The target is the glucose-induced degradation protein 4 homolog from Platyhelminthes.

Target sequence: MFFFIQMSCLSELNSGPVILPSAPFSSCLHPGARFVGSQLSKGKKYNVEAVIQTTNLPEKTFYGLLTIEHLAEEIPNSTTFFEAEIISRKFPFTTGKWDATVEIDRSHWNELNVPSKFPDYYKDSFDYSALETADHVFMRWKEKFLVPDSTNSSASEHISFSGFYYVCLRKSTGVLTGYYYQGTSERFQLLELNYVPQATFSSFQFI

Starting minibinder sequence: SKRKKKLVKELKKLMKKFVKEAEKNPGLTRIQLFDIGMQQALEMLKDFMQGEDDEELTNFGMKQFYLLFIKEFG

Modelled complex:
Amino acid sequence: MFFFIQMSCLSELNSGPVILPSAPFSSCLHPGARFVGSQLSKGKKYNVEAVIQTTNLPEKTFYGLLTIEHLAEEIPNSTTFFEAEIISRKFPFTTGKWDATVEIDRSHWNELNVPSKFPDYYKDSFDYSALETADHVFMRWKEKFLVPDSTNSSASEHISFSGFYYVCLRKSTGVLTGYYYQGTSERFQLLELNYVPQATFSSFQFI
Amino acid sequence: SKRKKKLVKELKKLMKKFVKEAEKNPGLTRIQLFDIGMQQALEMLKDFMQGEDDEELTNFGMKQFYLLFIKEFG
Repeated sequence: MFFFIQMSCLSELNSGPVILPSAPFSSCLHPGARFVGSQLSKGKKYNVEAVIQTTNLPEKTFYGLLTIEHLAEEIPNSTTFFEAEIISRKFPFTTGKWDATVEIDRSHWNELNVPSKFPDYYKDSFDYSALETADHVFMRWKEKFLVPDSTNSSASEHISFSGFYYVCLRKSTGVLTGYYYQGTSERFQLLELNYVPQATFSSFQFI
Repeated sequence: SKRKKKLVKELKKLMKKFVKEAEKNPGLTRIQLFDIGMQQALEMLKDFMQGEDDEELTNFGMKQFYLLFIKEFG
């Protein structure tokens, strides 16, 4: 009784302009979803926001905007458009591109605790259907281009993106952990983001 | 480049057609419109490249679609 009454009241009070029904596994992975946190690079923390723009779940991809706050030095905040590959039979744990070797893949997936959940993940025979029901979603995020800003338009036209992120999202908590890999740096740059409930999702506070 | 200029022309044609289709569906949000339009642009890019794997040209095409979309829909 109390749960139904509370859900009804909050739903009416939080009737935002856009509510898209989503599949259970993608409750955090929907257009408009916002993740906020930080990236650690060379001992410094940078504020980070990721906002999902579009999803293509049959193709195991989605696209988003990634904003990194570059504190007042020589570079203002930058926003990039990124493509996410959802680890699956189509996009296996073996990257095979972007200068990522099998050894690089294994070290990064180890940091995301893949072996503790899927000890055979590295084998060609791995059953990727096991990932479809898992609470953890593994991904790679690749920045594709810098979003133009009037203050940086000339400087941004020739920027290339040589690195990518190894990412793990825990759907039940909205906690996202990742590591940026770029071949010449070869350092783990920790990414930690949390899903930010929107007005329509705050109605589930009692669940 | 010549190939990039041809791609921009094709993306502009796609955007004009997409805007007309969007007018027939006024209940779609900006996020929904971007989702639909970007999927159409990705399919056009695949056809334009005839199966060729050119990441630089693909990224260029996605950026041009993004800019065209913002111009039309903010």

All structures and binding effects described here are computed rather than measured.

## Candidate 1: position 38

The substitution is methionine 38 to valine, in binder helix 2, where the methionine rests against target Phe81. The candidate is expected to be a much weaker binder than the starting design, which remains the template (the best design so far, on which each candidate is built). No reliable binding arrangement emerges. Valine is short, branches near the backbone and is less suited to helices, so it may fail to fill the space beside Phe81.

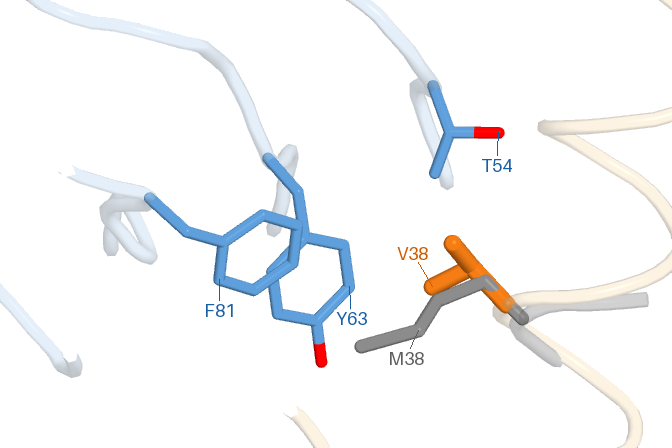
Methionine 38 to valine, with the old side chain in gray, the new one in orange, and target Thr54, Tyr63 and Phe81 in blue. Dashes in these pictures mark polar contacts in a single prediction; the text goes by what most predictions agree on, which may be fewer bonds.

## Candidate 2: position 62

In binder helix 3, methionine 62 to tyrosine replaces a residue lying against target Lys144 and Phe145. This is predicted to diminish binding sharply, and the template is unchanged. The binder cannot be placed with confidence, perhaps because a rigid, hydroxyl-bearing ring does not fit where flexible methionine does.

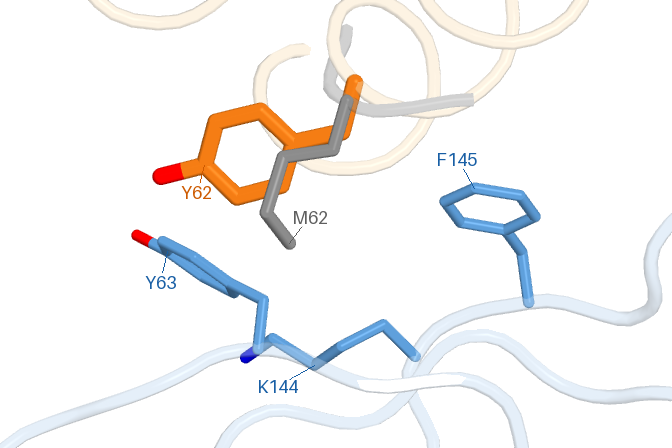
Methionine 62 to tyrosine, beside target Tyr63, Lys144 and Phe145.

## Candidate 3: position 63

Lysine 63 to leucine alters the next binder residue, which contacts target Phe145 and Pro148. The candidate ranks higher and becomes the template. Leucine keeps the same partners, while the binder shifts and its Asp35 loses a hydrogen bond to target Thr54. The nonpolar rings of phenylalanine and proline probably suit a hydrocarbon side chain better than a charged one.

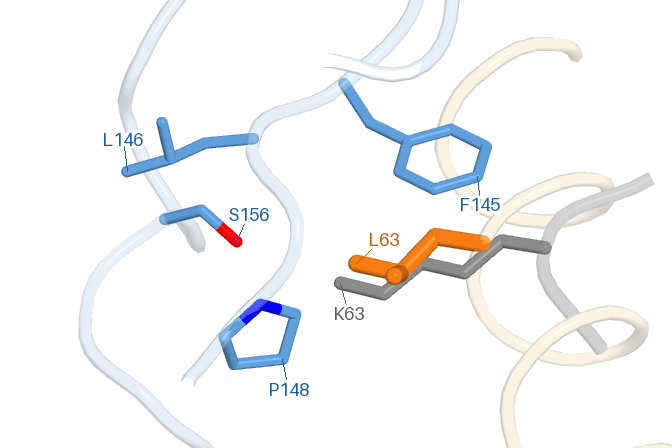
Lysine 63 to leucine, with target Phe145, Leu146, Pro148 and Ser156.

## Candidate 4: positions 32 and 63

Glutamine 32 to histidine accompanies leucine 63 to isoleucine. Binder Gln32, in helix 2, has no consistent partner, whereas Leu63 touches target Phe145 and Pro148. The pair is expected to reduce affinity greatly and is not kept. With no dependable model of the complex, the cause is uncertain. Isoleucine's earlier branch point may fit this patch poorly, although the histidine could also contribute.

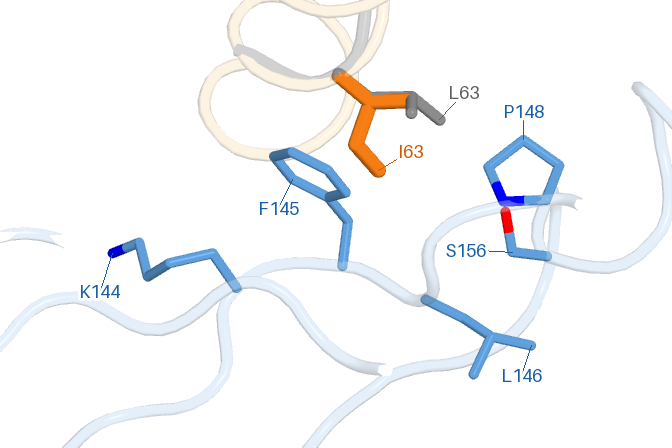
Leucine 63 to isoleucine, overlaid on the template's pose near target Phe145, Leu146 and Pro148.

## Candidate 5: positions 39, 67 and 70

This candidate combines glutamine 39 to phenylalanine in helix 2 with leucine 67 to isoleucine and isoleucine 70 to methionine in helix 3. Binder Gln39 grazes target Asn56, Leu67 meets target Pro148, and Ile70 makes no lasting contact. The result is expected to be a stronger binder, and all three substitutions enter the template.

Ile67 stays on Pro148, while neither Phe39 nor Met70 engages the target consistently. The binder shifts, and its Glu55 gains a hydrogen bond to target Trp98. The benefit may therefore be indirect, and it cannot be assigned to any one substitution.

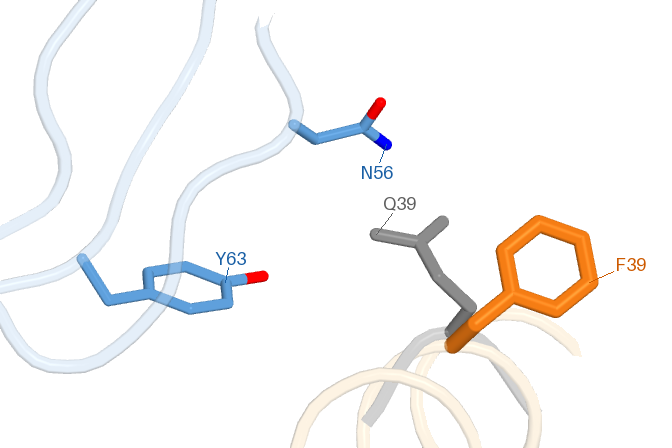
Glutamine 39 to phenylalanine, with target Asn56 and Tyr63.

## Candidate 6: positions 31, 34 and 59

The substitutions are isoleucine 31 to valine, phenylalanine 34 to valine and asparagine 59 to tyrosine. In binder helix 2, Ile31 contacts target Pro31 and Thr54, and Phe34 contacts target Tyr63 and Phe81. In helix 3, Asn59 lies against target Lys144 and hydrogen bonds to its backbone and side chain. The candidate ranks far lower, so the template stands.

The binder sits in a different position, with neither valine in regular contact and Tyr59 against target Phe145, Ile159 and Phe161. Both the smaller nonpolar side chains and the loss of asparagine's hydrogen bonds are plausible causes.

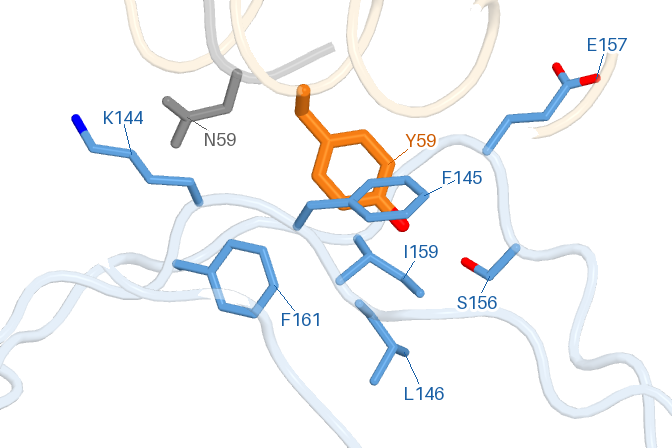
Asparagine 59 to tyrosine, among target Lys144, Phe145, Ile159 and Phe161.

## Candidate 7: positions 62 and 66

Methionine 62 to leucine and tyrosine 66 to methionine both fall in binder helix 3. Met62 touches target Lys144 and Phe145, and Tyr66 nestles against target Phe81, Phe145 and Val147. Together the substitutions are predicted to diminish binding substantially, and neither is retained. No well-defined complex results. Removing a broad ring from aromatic surroundings may be costly, as may branching at position 62, but the effects are not separated.

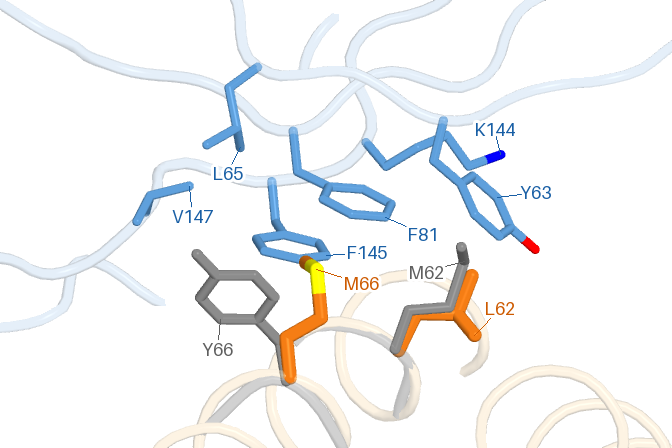
Tyrosine 66 to methionine and methionine 62 to leucine, overlaid on the template's pose with target Phe81, Lys144, Phe145 and Val147.

## Candidate 8: positions 4, 60 and 66

Lysine 4 to arginine in helix 1 joins phenylalanine 60 to methionine and tyrosine 66 to arginine in helix 3. Binder Lys4 brushes target Glu157, Phe60 rests on that same glutamate, and Tyr66 contacts target Phe81, Phe145 and Val147. This combination is expected to reduce affinity markedly and is dropped. The binder's placement is unresolved. Arginine at position 66 would bring charge into a nonpolar patch, a likely penalty, though the other substitutions may add to it.

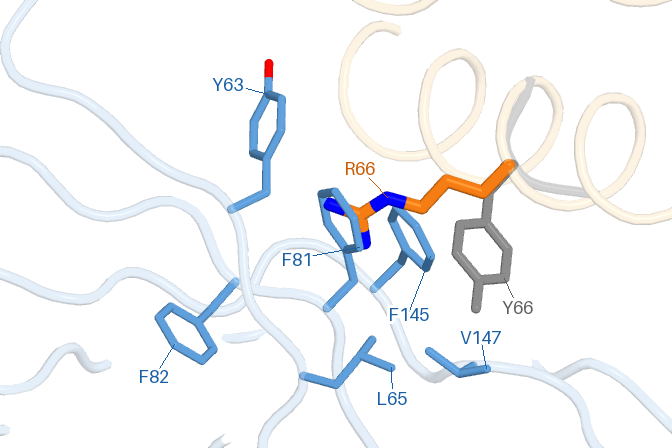
Tyrosine 66 to arginine, superposed on the template's pose near target Leu65, Phe81, Phe145 and Val147.

## Candidate 9: positions 3, 62 and 63

Here the binder carries arginine 3 to glutamate, methionine 62 to phenylalanine and leucine 63 to methionine. Arg3, in helix 1, lacks a regular partner. Met62 and Leu63 share target Phe145 and also reach target Lys144 and Pro148, respectively. The candidate ranks far below the template, which is retained. No trustworthy binding position is found. As in candidate 2, a ring at position 62 may be hard to accommodate, although it is not tested alone here.

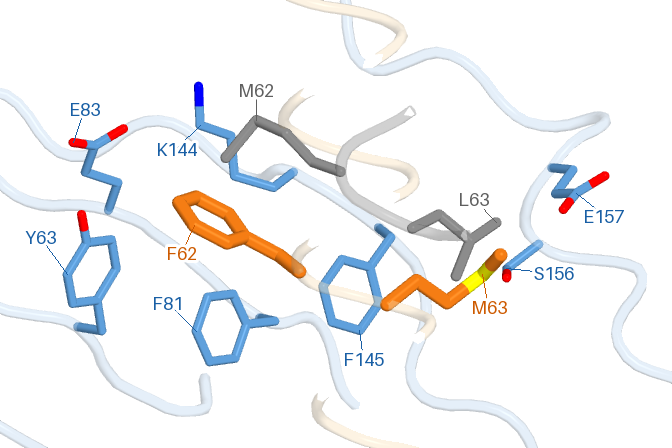
Leucine 63 to methionine and methionine 62 to phenylalanine, with target Phe81, Lys144 and Phe145.

## Candidate 10: positions 55 and 67

Glutamate 55 to leucine is paired with the reversion isoleucine 67 to leucine, both in binder helix 3. Glu55 hydrogen bonds to target Trp98, and Ile67 touches target Pro148. The candidate is expected to be a far weaker binder and is set aside. Its contacts cannot be assigned reliably. Because earlier templates tolerate Leu67, the likelier cause is Leu55, whose side chain cannot accept a hydrogen bond from tryptophan.

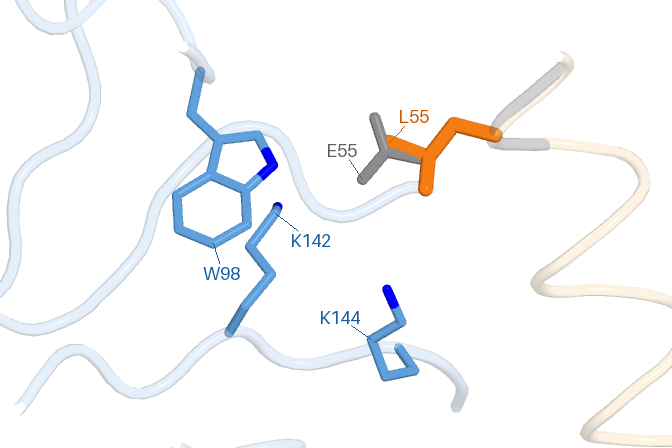
Glutamate 55 to leucine, overlaid on the template's pose beside target Trp98, Lys142 and Lys144.

## Candidate 11: positions 31 and 47

Isoleucine 31 to leucine and aspartate 47 to glutamate are both in binder helix 2. Ile31 lies on target Pro31 and Thr54, while Asp47 has no persistent contact. The pair is predicted to boost binding and is carried forward.

Leu31 keeps those neighbors and adds target Gln53, whereas Glu47 remains unengaged. The binder shifts, bringing its Phe18 against target Met7 and its Gln40 against target Phe3. Leucine's shape may match this surface better, but its contribution is not isolated.

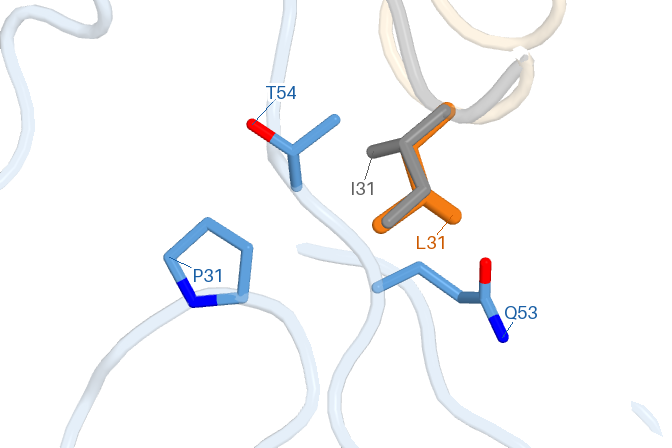
Isoleucine 31 to leucine, with the earlier binder superposed on the new pose near target Pro31, Gln53 and Thr54.

## Candidate 12: position 35

Aspartate 35 to serine changes a binder helix 2 residue that, in the current template, both touches and hydrogen bonds to target Thr54. The substitution is expected to reduce affinity, so the template keeps aspartate. Serine still touches Thr54 but lacks the hydrogen bond, possibly because its reach is shorter. Binder Leu31 also loses Thr54, and Gln40 loses target Phe3. New contacts from binder Phe34 to Thr54 and from Met62 to target Phe81 apparently do not compensate.

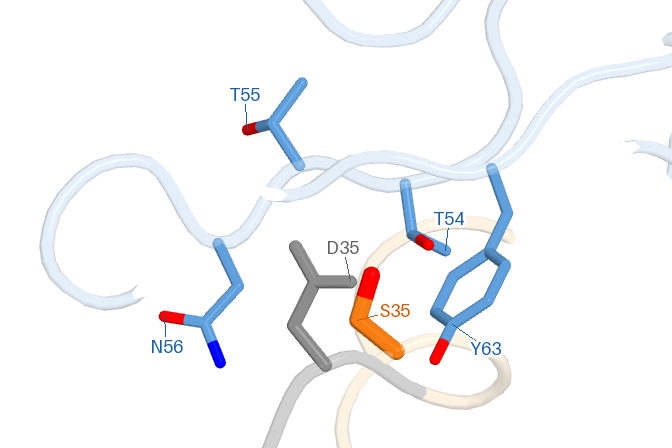
Aspartate 35 to serine, with target Thr54, Thr55, Asn56 and Tyr63.

## Candidate 13: position 38

The substitution is methionine 38 to phenylalanine, at a binder position that now contacts target Tyr63. This is expected to enhance affinity, and the candidate becomes the template. The ring spans target Thr54, Tyr63 and Phe81, suggesting that a large, flat side chain covers this aromatic patch better than methionine or the small valine of candidate 1.

As the binder shifts, its Phe34 meets target Gln53, its Leu42 meets target Tyr63, and its Glu55 forms a salt bridge with target Lys144. Binder Phe18, Leu31 and Gln40 separate from target Met7, Thr54 and Phe3, respectively.

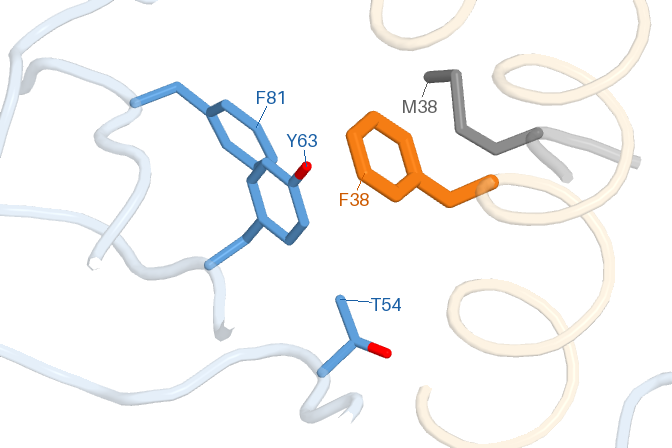
Methionine 38 to phenylalanine, beside target Thr54, Tyr63 and Phe81.

## Candidate 14: positions 35 and 58

Aspartate 35 to serine returns, alongside threonine 58 to serine in helix 3. Binder Asp35 contacts and hydrogen bonds to target Thr54, and Thr58 has no stable partner. The candidate ranks higher than the template and replaces it.

Ser35 now hydrogen bonds to Thr54, while Ser58 finds no regular partner. The binder moves again, its loop residue Leu28 reaching target Leu10 and its Gln64 losing a hydrogen bond to target Glu157. The contrast with candidate 12 may arise because Phe38 positions the serine within bonding distance, although Ser58 could also matter.

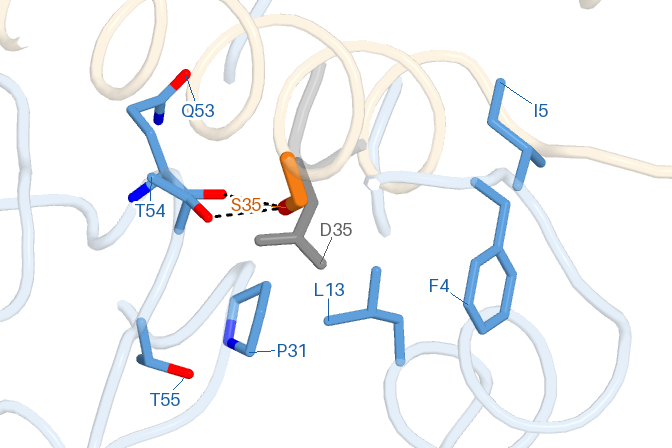
Aspartate 35 to serine, near target Pro31, Gln53, Thr54 and Thr55.

## Candidate 15: position 38

Phenylalanine 38 to methionine restores the binder's starting residue where the ring contacts target Thr54, Tyr63 and Phe81. The reversion is predicted to diminish binding and is not adopted. Methionine retains only Phe81, and binder Phe34 loses Thr54, although binder Leu28 and Ser35 gain packing against target Ser11 and Thr54, respectively. Poorer coverage of the aromatic patch is the likely explanation, in agreement with candidate 13.

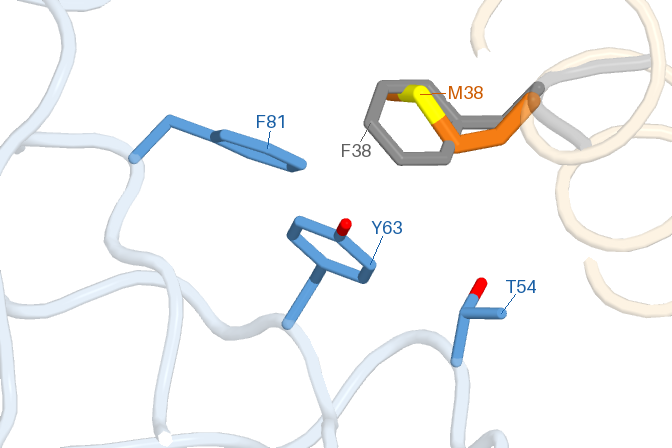
Phenylalanine 38 to methionine, with target Thr54, Tyr63 and Phe81.

## Final design and target preferences

Candidate 14 is the best design overall. It is expected to be a much stronger binder than the starting design, and its interface is predicted with confidence.

Final sequence: SKRKKKLVKELKKLMKKFVKEAEKNPGLTRLQLFSIGFFQALEMLKEFMQGEDDEELSNFGMLQFYILFMKEFG

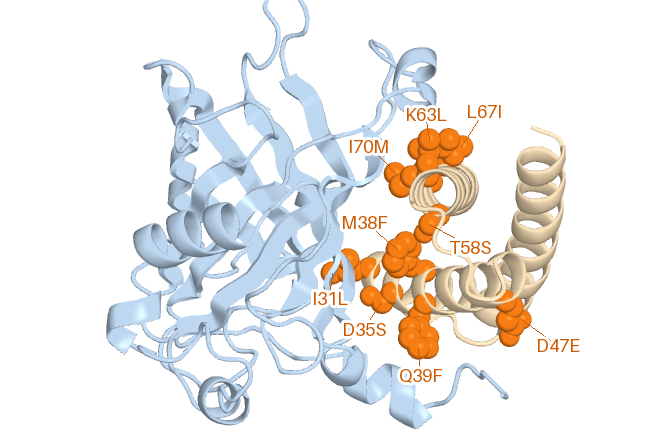
The final complex, with the target in pale blue, the binder in pale orange and side chains that differ from the start as orange spheres.

The predictions favor a largely nonpolar face on binder helices 2 and 3. The clearest preferences are phenylalanine at 38, covering target Thr54, Tyr63 and Phe81; flexible methionine at 62, against target Lys144 and Phe145; and leucine at 63, against target Phe145 and Pro148. Leucine at 31 and aromatic rings at 34 and 66 also appear favorable, though only combined substitutions test them.

Polar binder residues complete the modelled interface: Asn59 hydrogen bonds to target Lys144, and acidic Glu55 engages target Trp98 and Lys144. At position 35, serine is favored only in the setting where it keeps the hydrogen bond to target Thr54.

The predictions disfavor valine at 38 and tyrosine at 62. Less directly, they argue against phenylalanine at 62, isoleucine at 63, shrinking residues 31 and 34, replacing the ring at 66, and giving up the hydrogen bonds at 55 and 59.